# Nanobody variants against a DinB-like domain-containing protein

Target, a DinB-like domain-containing protein: METQVSSEKLLVDAALKQWQTGVDRANKLFGGASHEVLEREVAPGKNRLIYLLGHLLAVSDTMYATLRLGERLHPEYDAMFLKSSDRAVTPIASAEELKAAWVVVHERLQVEMAKLSAAEWLERHASVSEEDFVKEPHRNRFAILLGRTNHLSYHLGQVVLTK

Starting nanobody (numbered sequentially, like the target): EVQLVESGGGLVQAGGSLRLSCAASGFTFSDYILGWYRQAPGKQRVVVASITRDGITDYANSVKGRFTISRDNAKNTVYLQMNSLKPEDTAVYYCARLIFTPSGLGRSWGQGTQVTVSS

Co-folded model of the target and the binder:
């Protein structure tokens, strides 16, 4: 008799792998970028690379709250990188601050996400009431993971064009 | 020839304090972001604190408010002050140099120092 791995576990593991693949790609694209490169805009009049670094970092940090994993590490970045366009808030966190925070946010996020069982990935995310979740059970943690992975890849496509 | 040598670990009762030190050589210490990682038995090595070249710090939530990372560039040393220690802080603690390259995030490691917190 062969032991079968749960289908839910296989799907969750594949999605977690894709998320981490995106983070690894971001590490390569931003990790080699000098201060000069980070100041470049992805196209004339568009976001700078340093803004995208901060934006992706802030979005990932929101996942602690949205996935109901615990307290945010950097809620202060929302004003600079989520609620304001590039250049609207000055000064912003430095490239060095953002890179150091990037490491902590993403490495700890991976640890906390790995604690969730496949069943827990199908529970509601923080922005959905229990009442609405009964009607819309697709609005779960797993949906957030897929959406955030897509969002990360979207912006990394912009970053690649400036290199 | 890059060396990171941790010291200051040991056995301590819950609620106690320890100060870890990491002496660095073989590279220009002031040019790098430093971090402290820990590895509990059977678990992966994970970051607990980082510090930028100019002293900006970051912490995992599990240690925030209890641990303080600091650096002394004149002495090529990074520190971790650990207060209000709990049994779950028991781990081997590693000092790391964080290296941001086009091939990704790299780290140079020390050999680690054991911290054991008894209940």
């Amino acid at each position: 008799m062969e032991t079968q791995v749960s289908s839910e576990k296989l799907l969750v593991d594949a999605a977690l792998k894709q998320w981490q693949t995106g983070v690894d790609r971001a590490n390569k694209l931003f990790g080699g970028a000098s201060h000069e490169v980070l100041e470049r805009e992805v196209a004339p009049g568009k976001n700078r690379l340093i803004y995208l670094l901060g934006h992706l970092l802030a979005v990932s940090d929101t996942m602690y709250a949205t996935l109901r994993l615990g307290e945010r590490l950097h809620p202060e970045y929302d004003a600079m990188f989520l609620k304001s366009s590039d250049r609207a808030v000055t000064p912003i966190a430095s490239a060095e601050e953002l890179k150091a925070a990037w490491v902590v946010v993403h490495e700890r996020l991976q640890v906390e996400m790995a604690k969730l069982s496949a069943a827990e990935w199908l529970e509601r995310h923080a922005s959905v009431s229990e009442e609405d979740f009964v009607k819309e059970p697709h609005r779960n943690r797993f949906a957030i993971l897929l959406g955030r992975t897509n969002h990360l890849s979207y912006h990394l496509g912009q970053v690649v064009l400036t290199k | 020839e890059v060396q990171l040598v941790e010291s200051g670990g040991g056995l301590v009762q819950a609620g106690g304090s320890l100060r870890l030190s990491c002496a660095a050589s073989g590279f220009t210490f002031s040019d790098y972001i430093l971090g402290w990682y820990r590895q509990a038995p059977g678990k992966q090595r994970v970051v607990v604190a980082s510090i930028t070249r100019d002293g900006i710090t970051d912490y995992a939530n599990s240690v925030k408010g209890r641990f303080t990372i600091s650096r002394d560039n004149a002495k090529n040393t990074v520190y971790l002050q650990m207060n209000s220690l709990k049994p779950e802080d028991t781990a081997v603690y590693y000092c790391a140099r964080l290296i941001f390259t086009p091939s990704g995030l790299g780290r140079s490691w020390g050999q680690g120092t054991q911290v054991t917190v008894s209940s």

All structures and outcomes here were computed, and none was checked by experiment.

## CDR2 and CDR1

Round 1 tried T57A, which was superior by the score and became the template. Neither Thr57 nor Ala57, in CDR2, kept a consistent contact with the target, so the contacts did not explain the gain.

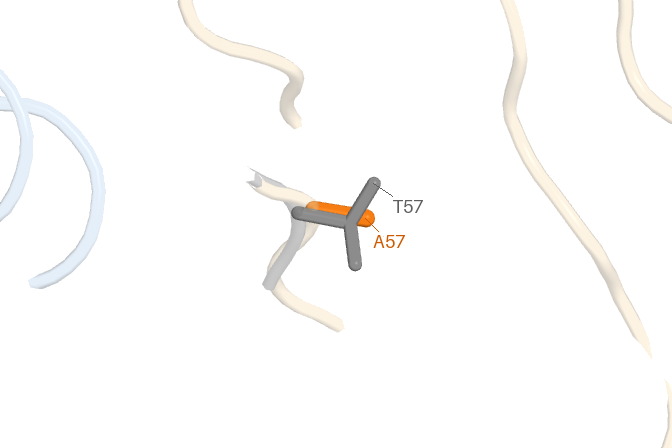
T57A (old side chain gray, new one orange), with no target residue near enough to be drawn in blue. Each close-up shows one of several predicted models, with close polar atoms joined by dashes; the description keeps to bonds found in a majority of the models.

Round 2 made the CDR2 swap D58Y, and the variant was expected to be a far weaker binder. Asp58 had hydrogen-bonded to target His74 and rested against Ala101 and Val104. The tyrosine variant could not be placed reliably, perhaps because this template did not accommodate the ring.

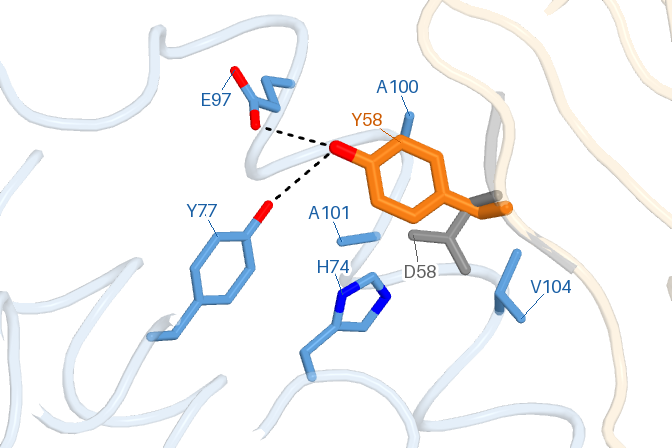
D58Y beside target His74, Glu97, Ala101 and Val104.

In round 3, I33V + L105F scored far below the template. In CDR1, Ile33 had touched target Glu96 and Ala100, whereas valine reached only Glu96. In CDR3, Phe105 kept leucine's contact with target Val103 and added Asn27, Gly31, Lys99 and Trp102. Elsewhere, binder Gln44 lost its hydrogen bond to target Gln110, and binder Val47 and Asp58 lost contact with target Glu107 and Ala101, respectively. This round could not separate the two swaps.

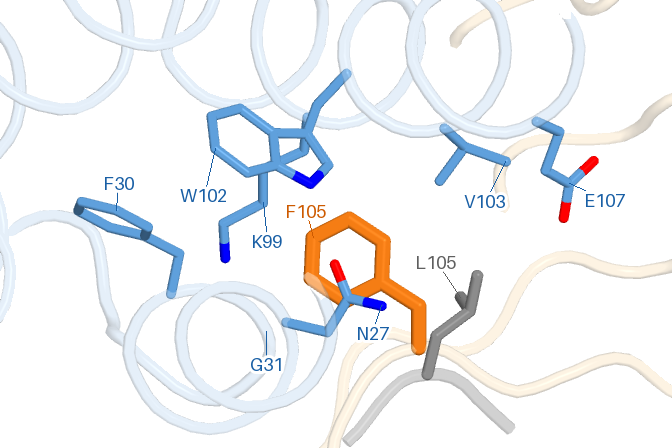
L105F among target Asn27, Gly31, Lys99, Trp102 and Val103.

## The CDR3 loop

F100M, in round 4, gave a much weaker predicted binder. Phe100 had lain against target Gly31, Lys99 and Val103, but methionine yielded no dependable binding geometry. A flexible chain probably covered this patch less well than a flat ring.

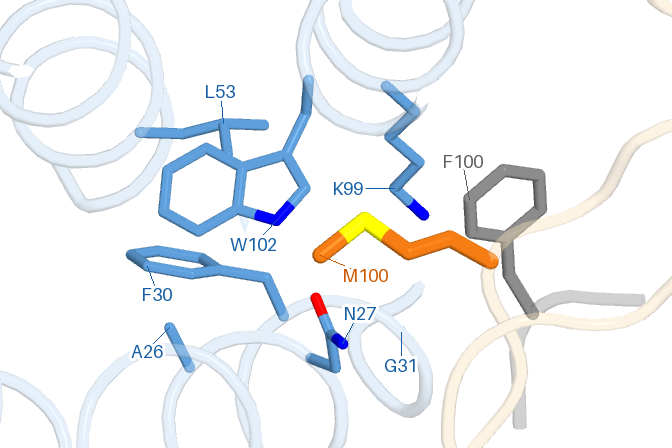
F100M near target Asn27, Phe30, Gly31, Lys99 and Trp102.

Round 5 combined T101I + P102G and was far inferior by the score. The backbone of Thr101 had hydrogen-bonded to the backbones of target Gly31 and Gly32, while Pro102 leaned on Gly32. The variant's placement was uncertain. Added bulk at 101, lost rigidity at 102, or both may have unsettled the loop.

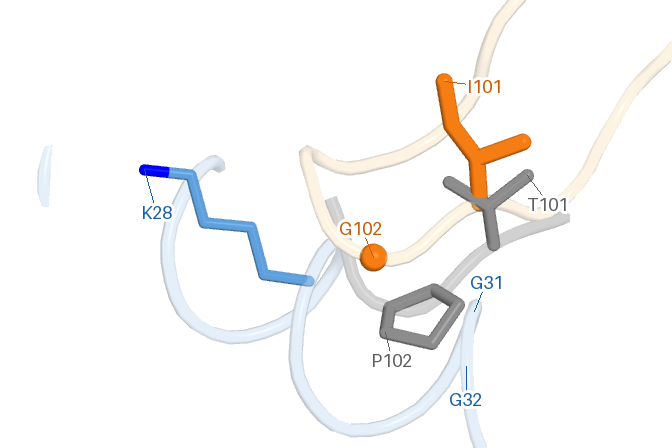
T101I + P102G opposite target Lys28, Gly31 and Gly32.

With L105W in round 6, the design was expected to bind far more weakly. Leucine had touched target Val103, and tryptophan also reached Asn27, Gly31, Lys99 and Trp102. However, binder Thr101 lost its backbone hydrogen bond to target Gly31, suggesting that the large ring nudged the loop out of position.

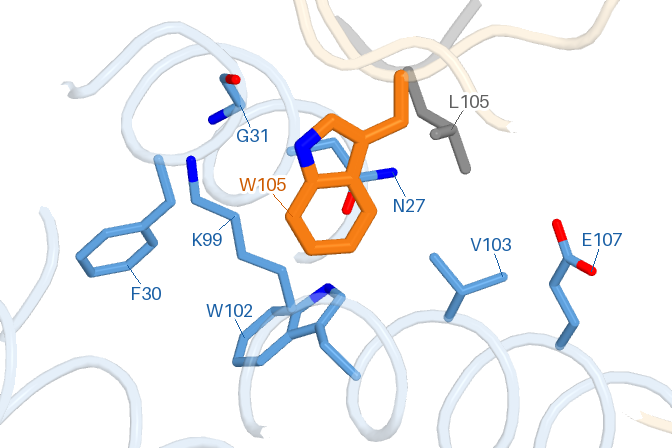
L105W with target Asn27, Gly31, Lys99, Trp102 and Val103.

## Loops facing the target helices

Round 7 introduced D58L, which fell far below the template by the score. Leucine touched target Ala100 and Ala101 but gave up aspartate's contact with Val104 and its hydrogen bond to His74, which a hydrocarbon side chain cannot form. The backbone bond between binder Thr101 and target Gly31 also disappeared. Nonpolar contact apparently did not make up for these losses.

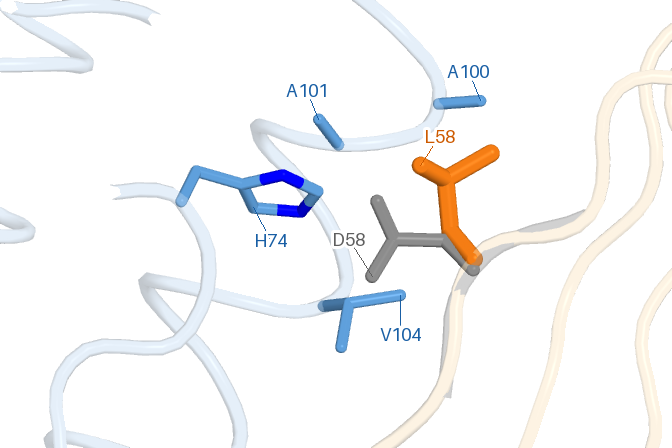
D58L alongside target His74, Ala100, Ala101 and Val104.

The swap in round 8, T101D, was predicted to weaken binding greatly. Asp101 kept the backbone hydrogen bond to target Gly31 but not the one to Gly32, and binder Leu105 gained contact with target Asn27. Bringing a negative charge near the target backbone without a partner may have been costly.

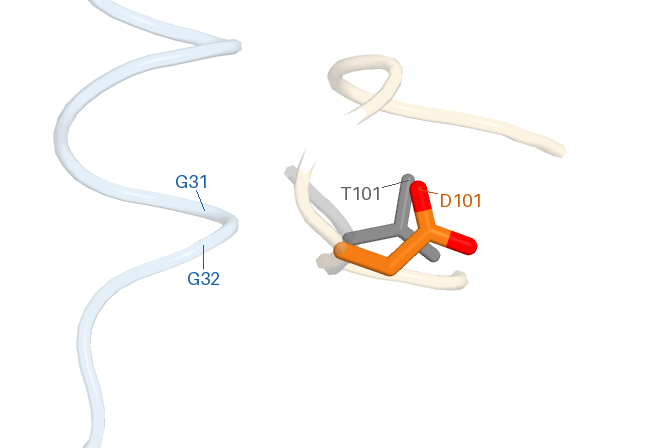
T101D next to target Gly31 and Gly32.

Round 9 tested I56L in CDR2, and it was inferior by the score. Both isomers rested against target Glu97, so the contacts offered no clear reason. Isoleucine's branch close to the backbone may have suited the loop better.

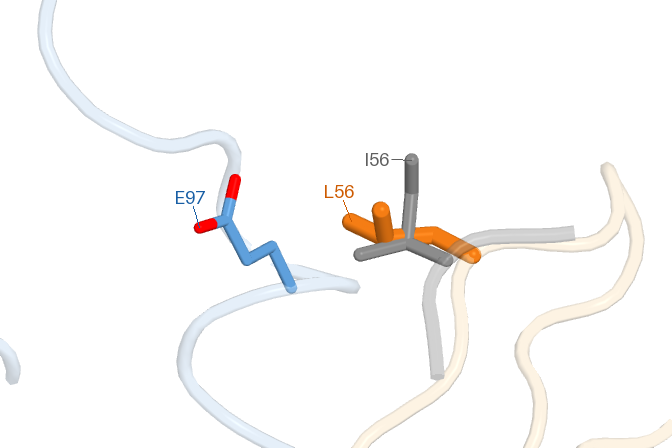
I56L beside target Glu97.

In round 10, I33V alone produced a far weaker predicted binder. Isoleucine had spanned target Glu96 and Ala100, while the variant had no trustworthy arrangement on the target. Removing a single carbon was thus enough to do harm, plausibly by shortening the reach toward Ala100, as seen in round 3.

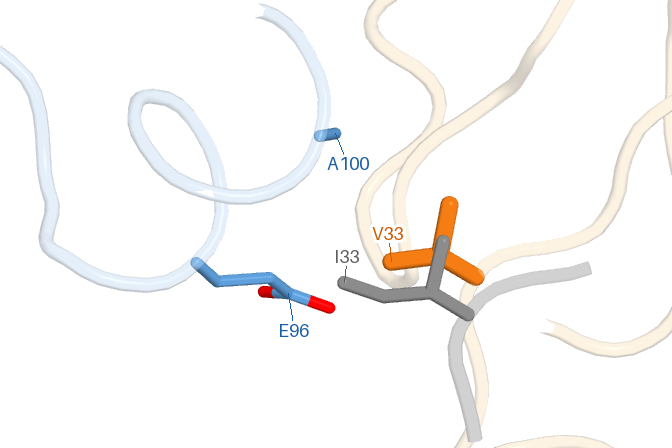
I33V facing target Glu96 and Ala100.

Round 11 brought F100Q, which was far inferior to the template by the score. No reliable complex emerged to show what replaced the ring's contacts with target Gly31, Lys99 and Val103. Since both polar glutamine and nonpolar methionine fared poorly, the ring's shape probably mattered as well as its hydrophobicity.

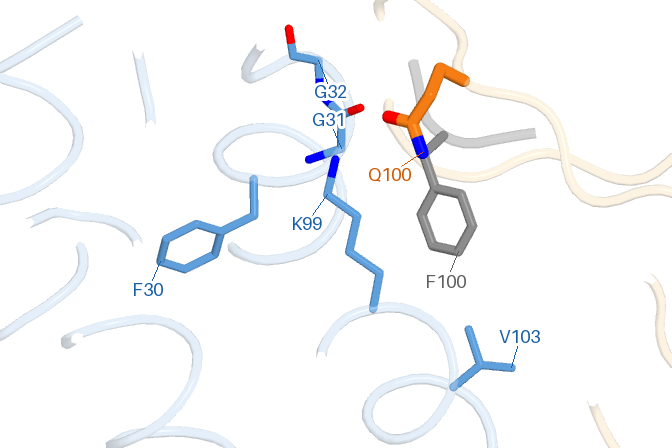
F100Q overlaid on the template's pose, with target Gly31, Lys99 and Val103.

T101S, in round 12, was expected to give a stronger binder and joined T57A in the template. Serine retained the backbone hydrogen bond to target Gly31 and dropped the one to Gly32. Aspartate had done the same with the opposite result, so these bonds did not explain the difference. A small, uncharged side chain may simply have fitted best.

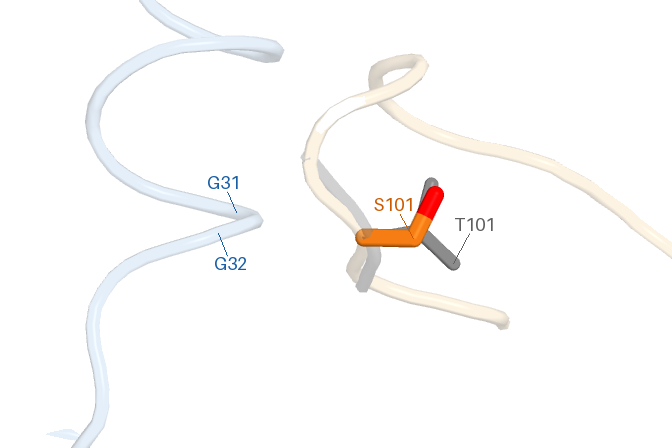
T101S near target Gly31 and Gly32.

Round 13 tried I56N, and the result was a weaker predicted binder. Asparagine still touched target Glu97, but its amide gained no hydrogen bond to the target. Taken with leucine's result, this suggested a preference for isoleucine's particular shape.

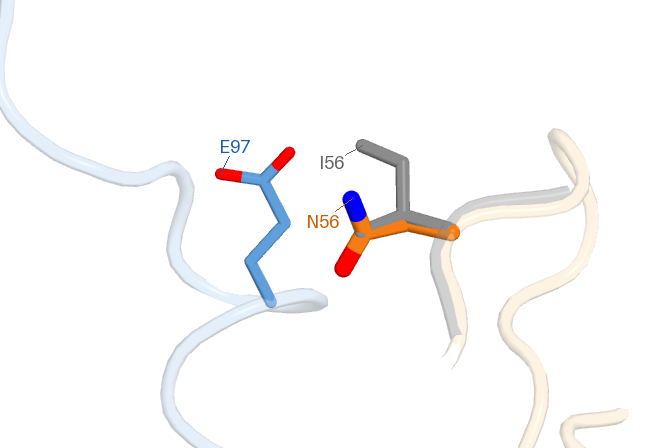
I56N with target Glu97.

Round 14 paired R53S + D58Y in CDR2, which was superior by the score, and both swaps entered the template. Ser53 replaced arginine's salt bridge and packing against target Glu96 with a side-chain hydrogen bond, keeping the backbone bond to that residue. Tyr58 gave up aspartate's hydrogen bond to target His74 and its contact with Val104. Instead it lay against His74, Glu97, Ala100 and Ala101 and hydrogen-bonded to the Glu97 backbone. Binder Ile33 also gained contact with target Lys99, and binder Thr52 with target Glu97.

D58Y alone had scored very poorly in round 2, so its effect appeared to depend on context. The shorter residue at 53 may have let CDR2 settle closer to the helix. However, R53S was never tested alone, and the template had since acquired T101S.

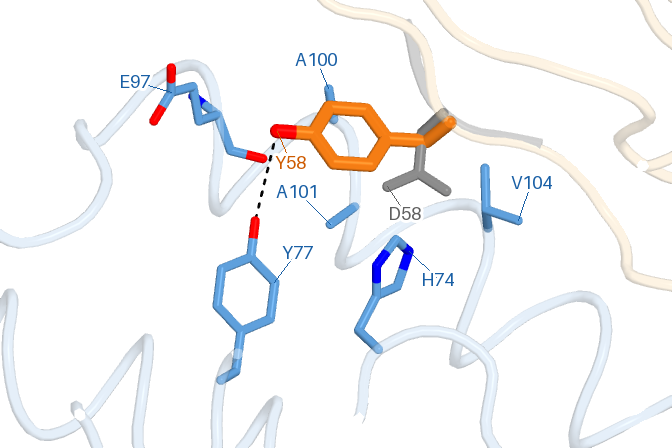
D58Y among target His74, Tyr77, Glu97, Ala100 and Ala101.

In round 15, the CDR3 pair P102Q + L105Q was expected to make a much weaker binder. Pro102 had touched target Gly32, and Leu105 had touched target Asn27 and Val103. The variant could not be positioned with confidence, and the loss of proline's stiffness or of leucine's nonpolar surface could have been responsible.

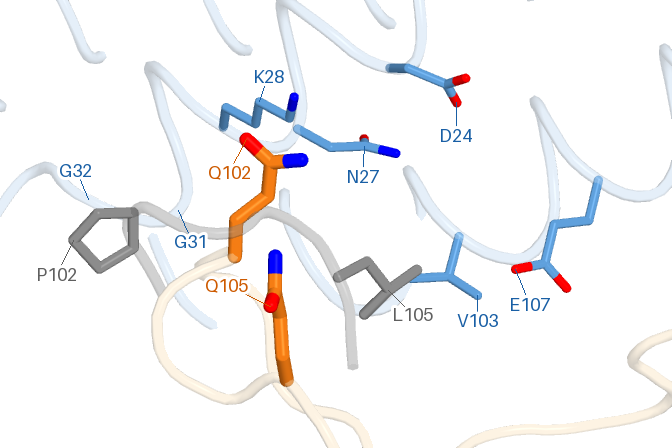
P102Q + L105Q overlaid on the template's pose, with target Asn27, Gly32 and Val103.

## The whole interface

The best design came from round 14 and carried R53S + T57A + D58Y + T101S. It was far superior to the start by the score, and its interface was predicted with confidence.

Final nanobody: EVQLVESGGGLVQAGGSLRLSCAASGFTFSDYILGWYRQAPGKQRVVVASITSDGIAYYANSVKGRFTISRDNAKNTVYLQMNSLKPEDTAVYYCARLIFSPSGLGRSWGQGTQVTVSS

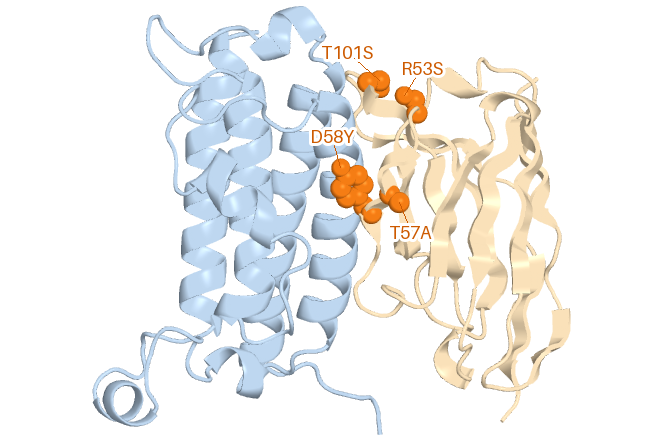
The final complex, with the target pale blue, the binder pale orange and side chains that differ from the start as orange spheres.

The predictions favored a binder that covered the target's helical face from Glu96 to Val111. Framework residues, which were never varied, held one end: Tyr37 and Gln44 hydrogen-bonded to target Glu107 and Gln110, respectively, while Val46 and Val47 supplied nonpolar contact. Arg107 of CDR3 added a salt bridge to target Glu107.

In the binder's loops, the predictions preferred isoleucine at 33 and 56, alanine at 57, phenylalanine's ring at 100 and a small, neutral serine at 101. Tyrosine at 58 was favored only in the design that also had Ser53 and Ser101. Medium-sized leucine remained the best option at 105, as did proline at 102, although Pro102 was only changed in paired swaps. The predictions disfavored shortening Ile33, putting flexible chains at 100, placing leucine at 58 or a negative charge at 101, and enlarging 105 to tryptophan, even though that ring touched more of the target.